# Substitutions in a nanobody against a bacterial toxin

Target, a bacterial toxin: MLKYRLTEEAKEDLRRIYEYGYKEFGENLADEYFHSFFEAFIKIAESPLIYQSVDNIRLGYKRCPHRSDVIYYRINQDTIEIMAIIGGQDTDVWL

Starting nanobody: QVQLQESGGGTVQPGGSLKLSCSAAPEFTSDFYSIGWFRQAPGQEREFVAGINLLIDRKYYADSVKGRFTISRDNAMNAVYLQMNSVKAEDTAVYYCAAGPVSIRTDEAEGYDYWGQGTQVTVSS

Predicted structure:
Amino acid sequence: MLKYRLTEEAKEDLRRIYEYGYKEFGENLADEYFHSFFEAFIKIAESPLIYQSVDNIRLGYKRCPHRSDVIYYRINQDTIEIMAIIGGQDTDVWL
Amino acid sequence: QVQLQESGGGTVQPGGSLKLSCSAAPEFTSDFYSIGWFRQAPGQEREFVAGINLLIDRKYYADSVKGRFTISRDNAMNAVYLQMNSVKAEDTAVYYCAAGPVSIRTDEAEGYDYWGQGTQVTVSS
Repeated sequence: MLKYRLTEEAKEDLRRIYEYGYKEFGENLADEYFHSFFEAFIKIAESPLIYQSVDNIRLGYKRCPHRSDVIYYRINQDTIEIMAIIGGQDTDVWL
Repeated sequence: QVQLQESGGGTVQPGGSLKLSCSAAPEFTSDFYSIGWFRQAPGQEREFVAGINLLIDRKYYADSVKGRFTISRDNAMNAVYLQMNSVKAEDTAVYYCAAGPVSIRTDEAEGYDYWGQGTQVTVSS
């Protein structure tokens, strides 16, 4: 299993997602969703090659859908780098 | 690896105040950790007091301390504080600082990888 790390952009994405969820849905749902991302990062690190490559967006990037967001990552040697977390159509959708 | 050091413990009168400090060496990258304060009185199990997720700046409190204790951080000093106000006899315990990854449930002790040695707080008249 590879290790993973979050880039500064991905951390800011998580903060934005958490703040939106807290404001719109309350702390219980925001906390649950926040923690669910770390379960997804572990799954990516366990099987990093199975997800869709998106070289047409960024060379070397892969994407993992996660509820209403998409996790973008790359493999740098033996480390998974979580590069961005972006809402599919609109970052305001939490379902 | 992180080494945690608690300070600020001591004796305080009921209704008084005390400020506990938790510092790390080497320093936290503060965005990577959840920090928790736990306490254990003689003959009791260790219990959660307060915690902070440093990535999302979210603070958590046990019901028994809400409104009386405040957790805070100081990025310049690489420290986390527990301000204890309106202390009661039942607050007497050894207080432990703990650190773990931001992915953990802040109020669950088993998620914390690093623990300090503890600092004694005694509330007595």

The site is mostly helical. The target presents aromatic Tyr18, Phe34, His35 and Phe38, basic Lys11 and Arg15, and acidic Glu8, Glu27 and Asp31. Numbering runs sequentially along each chain, not by an antibody scheme.

All structures and outcomes here are computed, not measured. Each mutant is made from, and compared with, the current lead, initially the starting nanobody.

## I56V

Binder Ile56, in CDR2, rests against target Tyr18 and Phe34. How does valine affect the favourability of binding?

Result: It is predicted to drop. Valine keeps both partners but, being smaller, probably covers them less well.

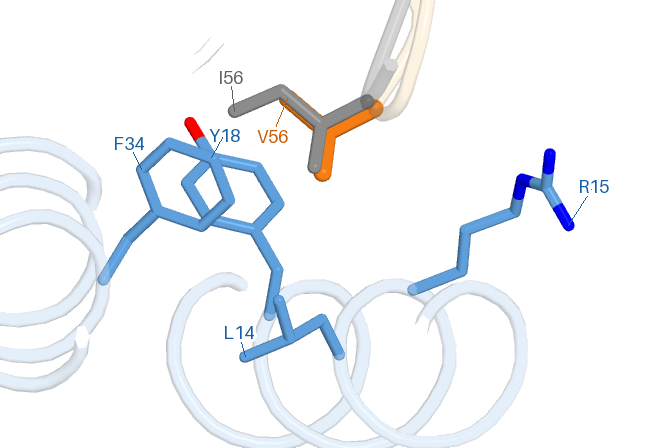
I56V with target Tyr18 and Phe34 (old side chain gray, new orange, target blue). Throughout, dashed lines are the polar contacts of just the one model drawn; the discussion ignores those that don't recur across predictions.

## F32Y and R58Y

Binder Phe32 (CDR1) touches target Lys11. Binder Arg58 (CDR2) lies against target Tyr18, hydrogen-bonds to it and salt-bridges Glu27. What happens to affinity when both become tyrosine?

Result: Predicted affinity falls sharply, and no reliable pose emerges. Losing the salt bridge may contribute.

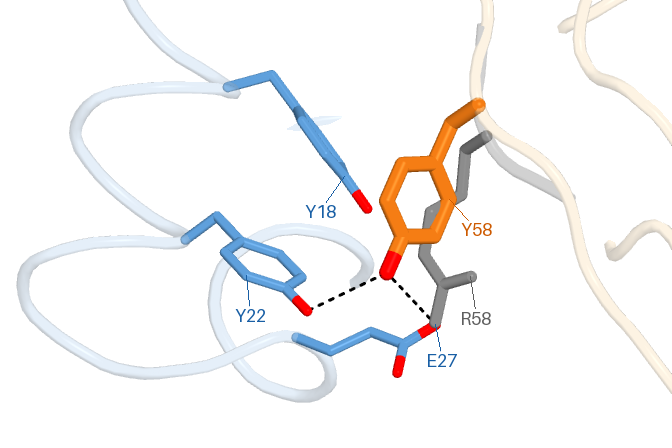
R58Y with target Tyr18, Tyr22 and Glu27.

## T29S

Binder Thr29, in CDR1, has no lasting target contact. What is the impact of serine?

Result: Negligible, by prediction. Ser29 also lacks a partner, though binder Leu55 now leans on target Arg15. The current lead stays.

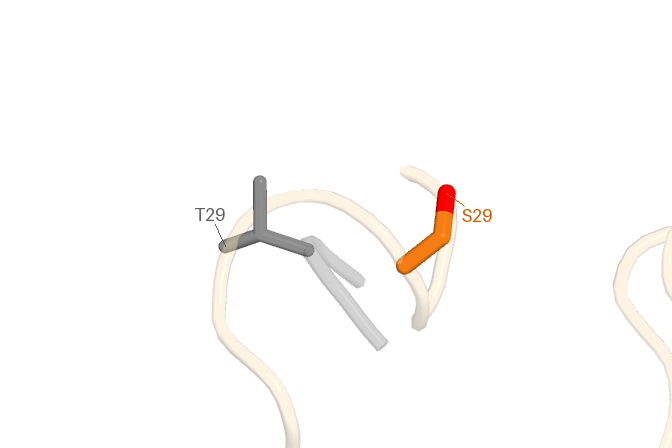
T29S, with no target residue close enough to draw.

## F32Y, L55K, S103R and I104L

Binder Phe32 and Leu55 (CDR2) touch target Lys11; the leucine also meets target Phe34 and has a backbone hydrogen bond with Arg15. In CDR3, Ser103 touches target Phe38 and has a backbone hydrogen bond with His35, which binder Ile104 grazes. Does this mutant bind more tightly?

Result: No; modelled binding is far weaker, with no dependable pose. Lysine beside two basic target residues is one plausible cause.

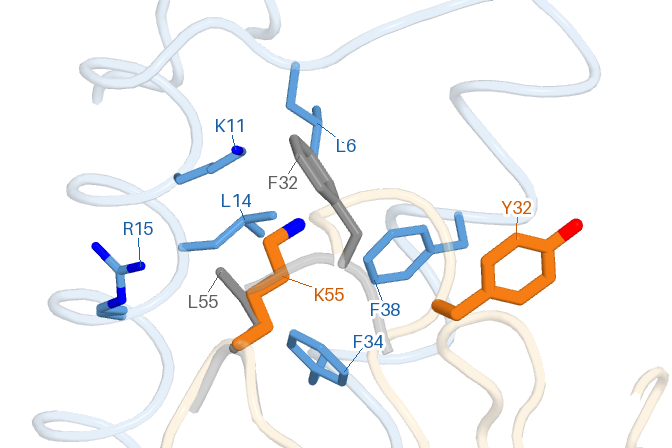
L55K and F32Y laid onto the earlier pose, with target Lys11, Arg15 and Phe34.

## V102P

Binder Val102, in CDR3, sits against target Phe38. How does proline affect the favourability of binding?

Result: It is predicted to rise, making this the current lead. Proline keeps the contact, and binder Phe32 gains target Leu6 and Phe38. The ring may steady the loop in a suitable shape.

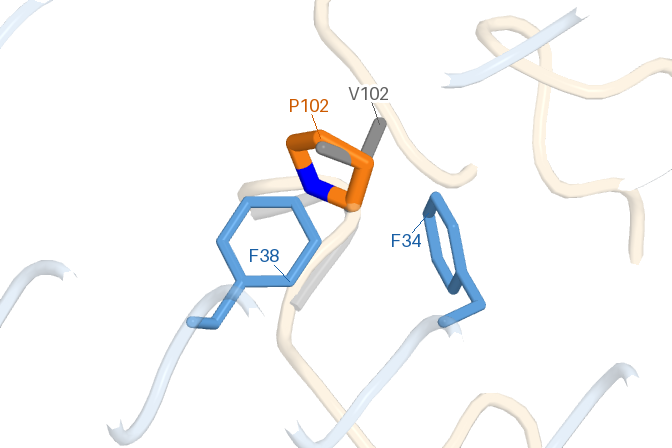
V102P with target Phe34 and Phe38.

## N53F

Binder Asn53, in CDR2, contacts target Phe34. What happens to affinity with phenylalanine?

Result: Computed affinity falls steeply, and the pose is uncertain. There may be no room for a ring.

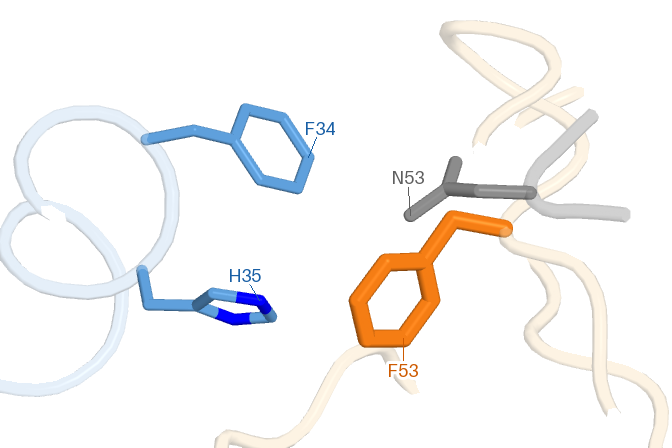
N53F with target Phe34 and His35.

## S30A and S103N

Binder Ser30 (CDR1) grazes target Lys11, while binder Ser103 engages target His35 and Phe38. What is the impact of replacing both?

Result: Strongly negative, by prediction. Ala30 has no stable contact. Asn103 keeps target Phe38 but loses the backbone bond with His35, and binder Phe32 leaves target Phe38. These losses may explain the decline.

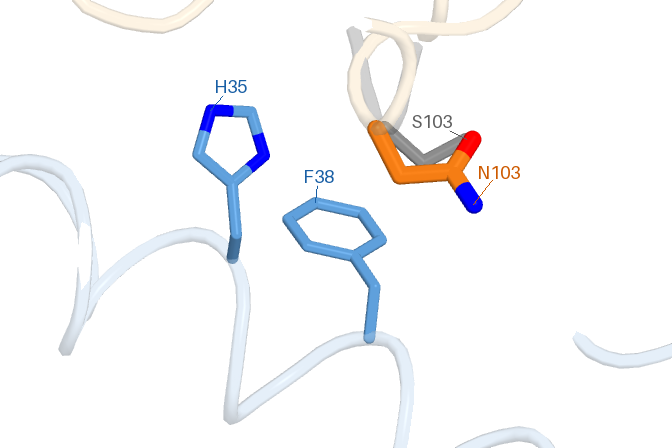
S103N with target His35 and Phe38.

## L55F and I56Y

Binder Leu55 and Ile56 share target Phe34 and touch Lys11 and Tyr18, respectively. Does an aromatic pair bind more tightly?

Result: No; predicted binding is much weaker. Phe55 trades target Lys11 for packing against Leu14 and Arg15, and Tyr56 adds a hydrogen bond to target His35. Binder Asn53 and Pro102 lose their earlier packing, so the bulk may displace neighbours.

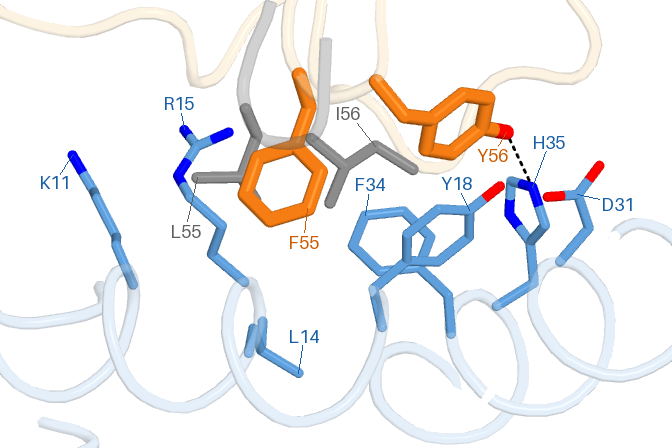
L55F and I56Y with target Leu14, Arg15, Tyr18, Phe34 and His35.

## L55D

Binder Leu55 nestles against target Lys11 and Phe34. How does aspartate affect the favourability of binding?

Result: It is predicted to plunge, leaving no trustworthy pose. Despite the basic residues nearby, burying a charge against an aromatic ring is probably costly.

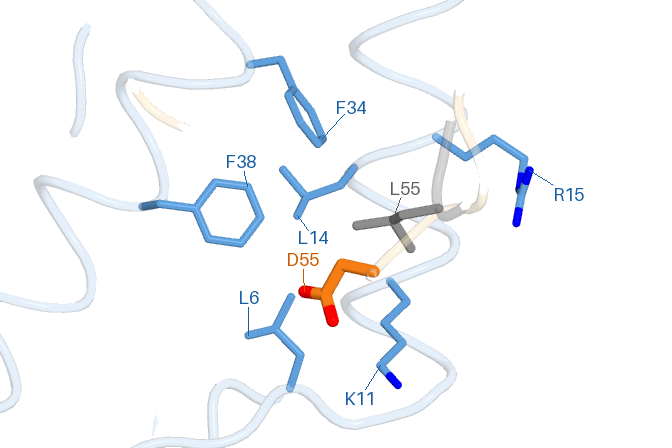
L55D with target Lys11, Arg15 and Phe34.

## R58P

Binder Arg58 engages target Tyr18 and Glu27. What happens to affinity with proline?

Result: Modelled affinity falls sharply, without a settled pose. Proline cannot form the salt bridge and may distort the backbone.

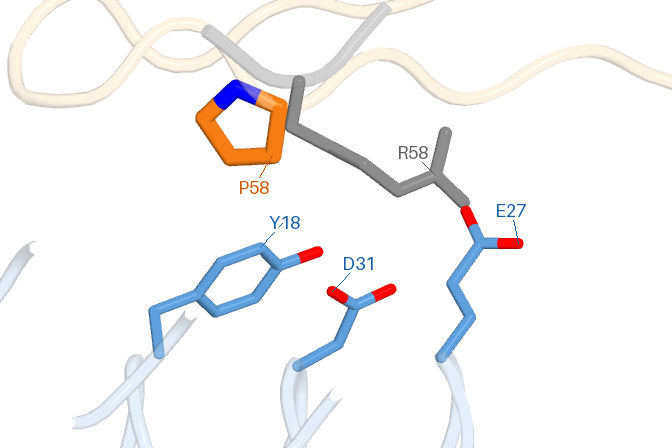
R58P with target Tyr18, Glu27 and Asp31.

## N53V and L55N

Binder Asn53 and Leu55 both touch target Phe34. What is the impact of this pair of substitutions?

Result: The prediction is strongly negative, and the pose unresolved. Asparagine may undo leucine's hydrophobic packing, though the valine could also matter.

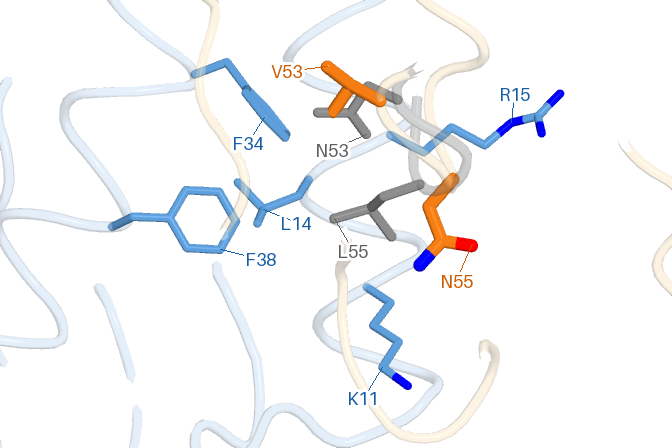
L55N and N53V with target Lys11, Arg15 and Phe34.

## F28L and F32E

In CDR1, Phe28 has no regular partner, while Phe32 touches target Leu6, Lys11 and Phe38. Does this mutant bind more tightly?

Result: Yes, it is predicted to, and it becomes the current lead. Leu28 stays out of contact. Glu32 salt-bridges target Lys11, which binder Asp31 now touches too. Charge pairing may outweigh the drawbacks: binder Asp31 nears like-charged target Glu8, and binder Arg58 loses its hydrogen bond to target Tyr18. Neither substitution is tested alone.

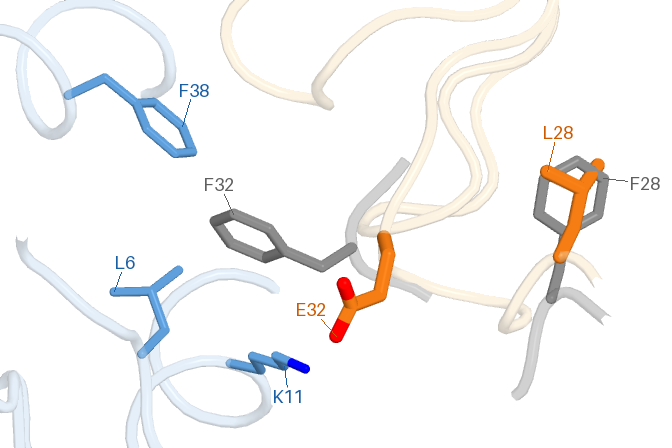
F32E and F28L with target Leu6, Lys11 and Phe38.

## I104V and D107R

In CDR3, Ile104 brushes target His35 and Asp107 has no persistent contact. How do these substitutions affect the favourability of binding?

Result: It is predicted to stay about level, so neither is kept. Val104 and Arg107 only graze target His35 and Glu27, respectively, probably too lightly to matter.

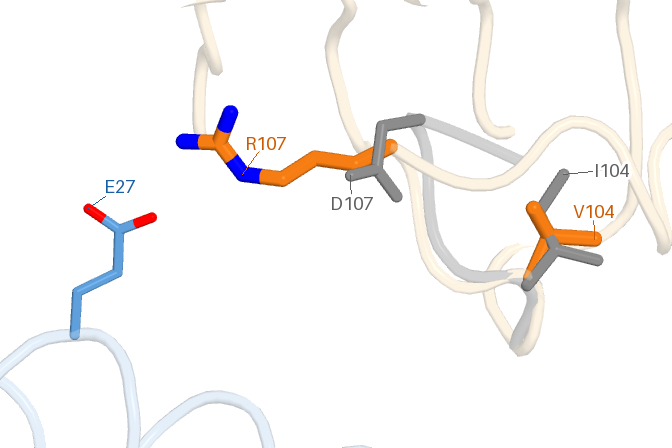
I104V and D107R with target Glu27.

## R58W

Binder Arg58 now lies against target Tyr18 and Tyr22 and salt-bridges Glu27. What happens to affinity with tryptophan?

Result: Predicted affinity falls steeply. Tryptophan keeps both tyrosines and hydrogen-bonds to target Tyr18 and Glu27, but these bonds apparently cannot replace the charge pair.

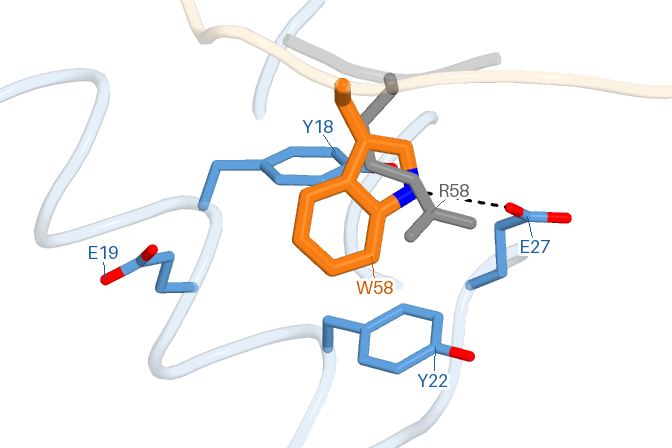
R58W with target Tyr18, Tyr22 and Glu27.

## I56F

Binder Ile56 contacts target Tyr18 and Phe34. What is the impact of phenylalanine?

Result: Strongly negative, as modelled, with no reliable pose. Since valine also does worse, the space seems to suit isoleucine's size and shape.

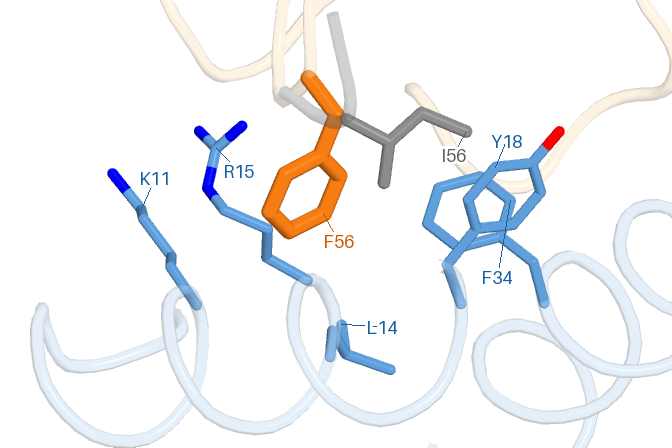
I56F with target Tyr18 and Phe34.

## E32I, K59T, G100A and P102V

Binder Glu32 salt-bridges target Lys11, and Lys59 (CDR2) grazes target Glu27. In CDR3, Gly100 has no stable contact, and Pro102 now only brushes target Phe34, His35 and Phe38. Does this mutant bind more tightly?

Result: No; computed binding is far weaker. The pose shifts, Val102 meets target Tyr4, and the other new residues lack lasting contacts. Binder positions 31 and 32 both lose salt bridges to target Lys11, a likely cost.

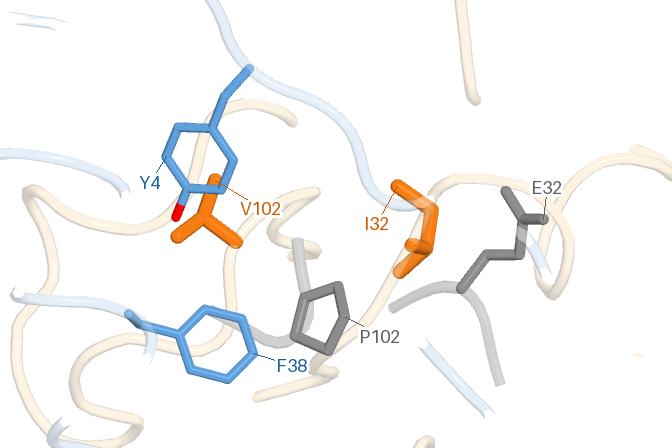
P102V and E32I, the old binder laid onto the new pose, with target Tyr4 and Phe38.

## N53R

Binder Asn53 now only skims target Phe34. How does arginine affect the favourability of binding?

Result: It is predicted to drop greatly. Arginine skims the same ring, so the contacts do not explain the loss.

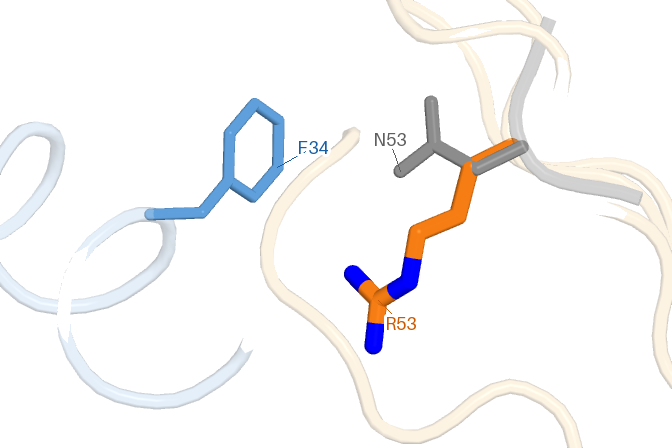
N53R with target Phe34.

## T29F, I104V, T106V and E110D

Binder Ile104 grazes target His35; Thr29 in CDR1 and Thr106 and Glu110 in CDR3 have no regular partners. What happens to affinity when all four change?

Result: Predicted affinity rises, and this becomes the current lead. The contacts are unchanged and offer no explanation, and no single substitution can be credited.

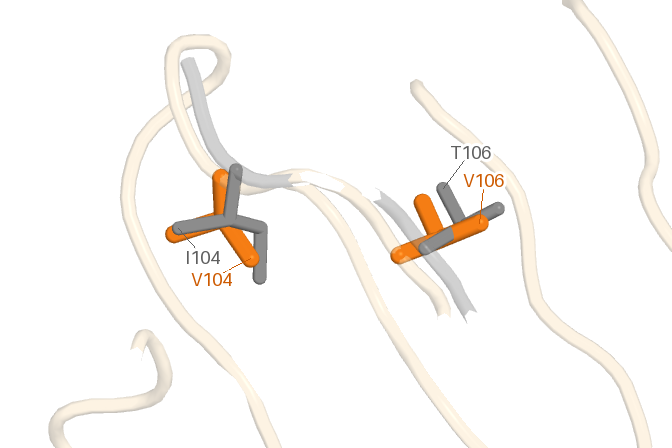
I104V and T106V, with no target residue close enough to draw.

## L55M

Binder Leu55 touches target Lys11 and Phe34, with a backbone hydrogen bond to Arg15. What is the impact of methionine?

Result: Negative, by prediction, so leucine stays. All these contacts persist; the more flexible methionine may fit less snugly.

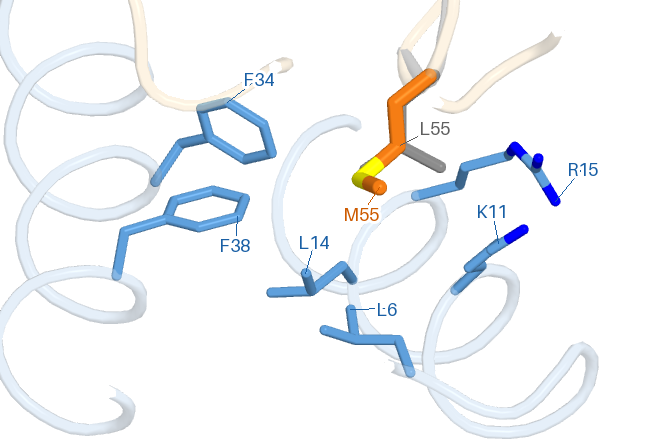
L55M with target Lys11, Arg15 and Phe34.

## The final design

The best design carries F28L, T29F, F32E, V102P, I104V, T106V and E110D. It is predicted to bind far better than the starting nanobody, with a confidently modelled interface.

Final sequence: QVQLQESGGGTVQPGGSLKLSCSAAPELFSDEYSIGWFRQAPGQEREFVAGINLLIDRKYYADSVKGRFTISRDNAMNAVYLQMNSVKAEDTAVYYCAAGPPSVRVDEADGYDYWGQGTQVTVSS

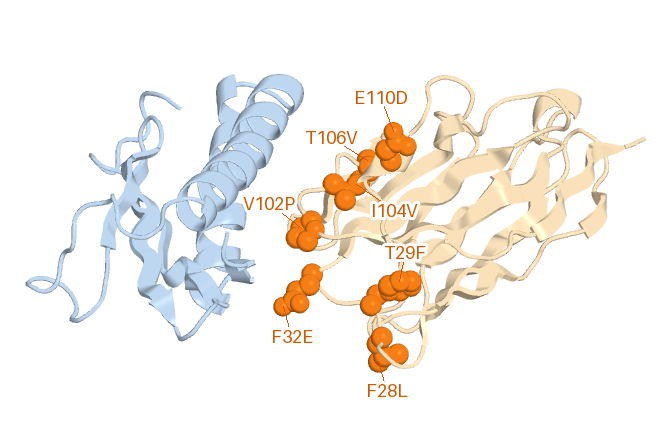
The final complex, target pale blue and binder pale orange, with changed side chains as orange spheres.

## What does this target want from a binder?

The predictions favour medium-sized aliphatic side chains in CDR2, with Leu55 and Ile56 covering target Phe34 and its surroundings. Beside them, they favour a compact Asn53 and a positive Arg58 reaching target Glu27 alongside Tyr18 and Tyr22. Binder Tyr60 hydrogen-bonds to target Asp31, but is never varied.

In CDR1, the favoured design sets acidic Asp31 and Glu32 against target Lys11, with the aspartate also reaching target Arg15. In CDR3, Pro102 and a small Ser103 meet target Phe38, while Ser103 and the unvaried Arg105 engage target His35.

The predictions argue against bulk at binder positions 53 and 56, shrinking Ile56, charged or polar residues at 55, and removing the charge at 58. Extra contacts from larger aromatic side chains are no assurance of better predicted binding.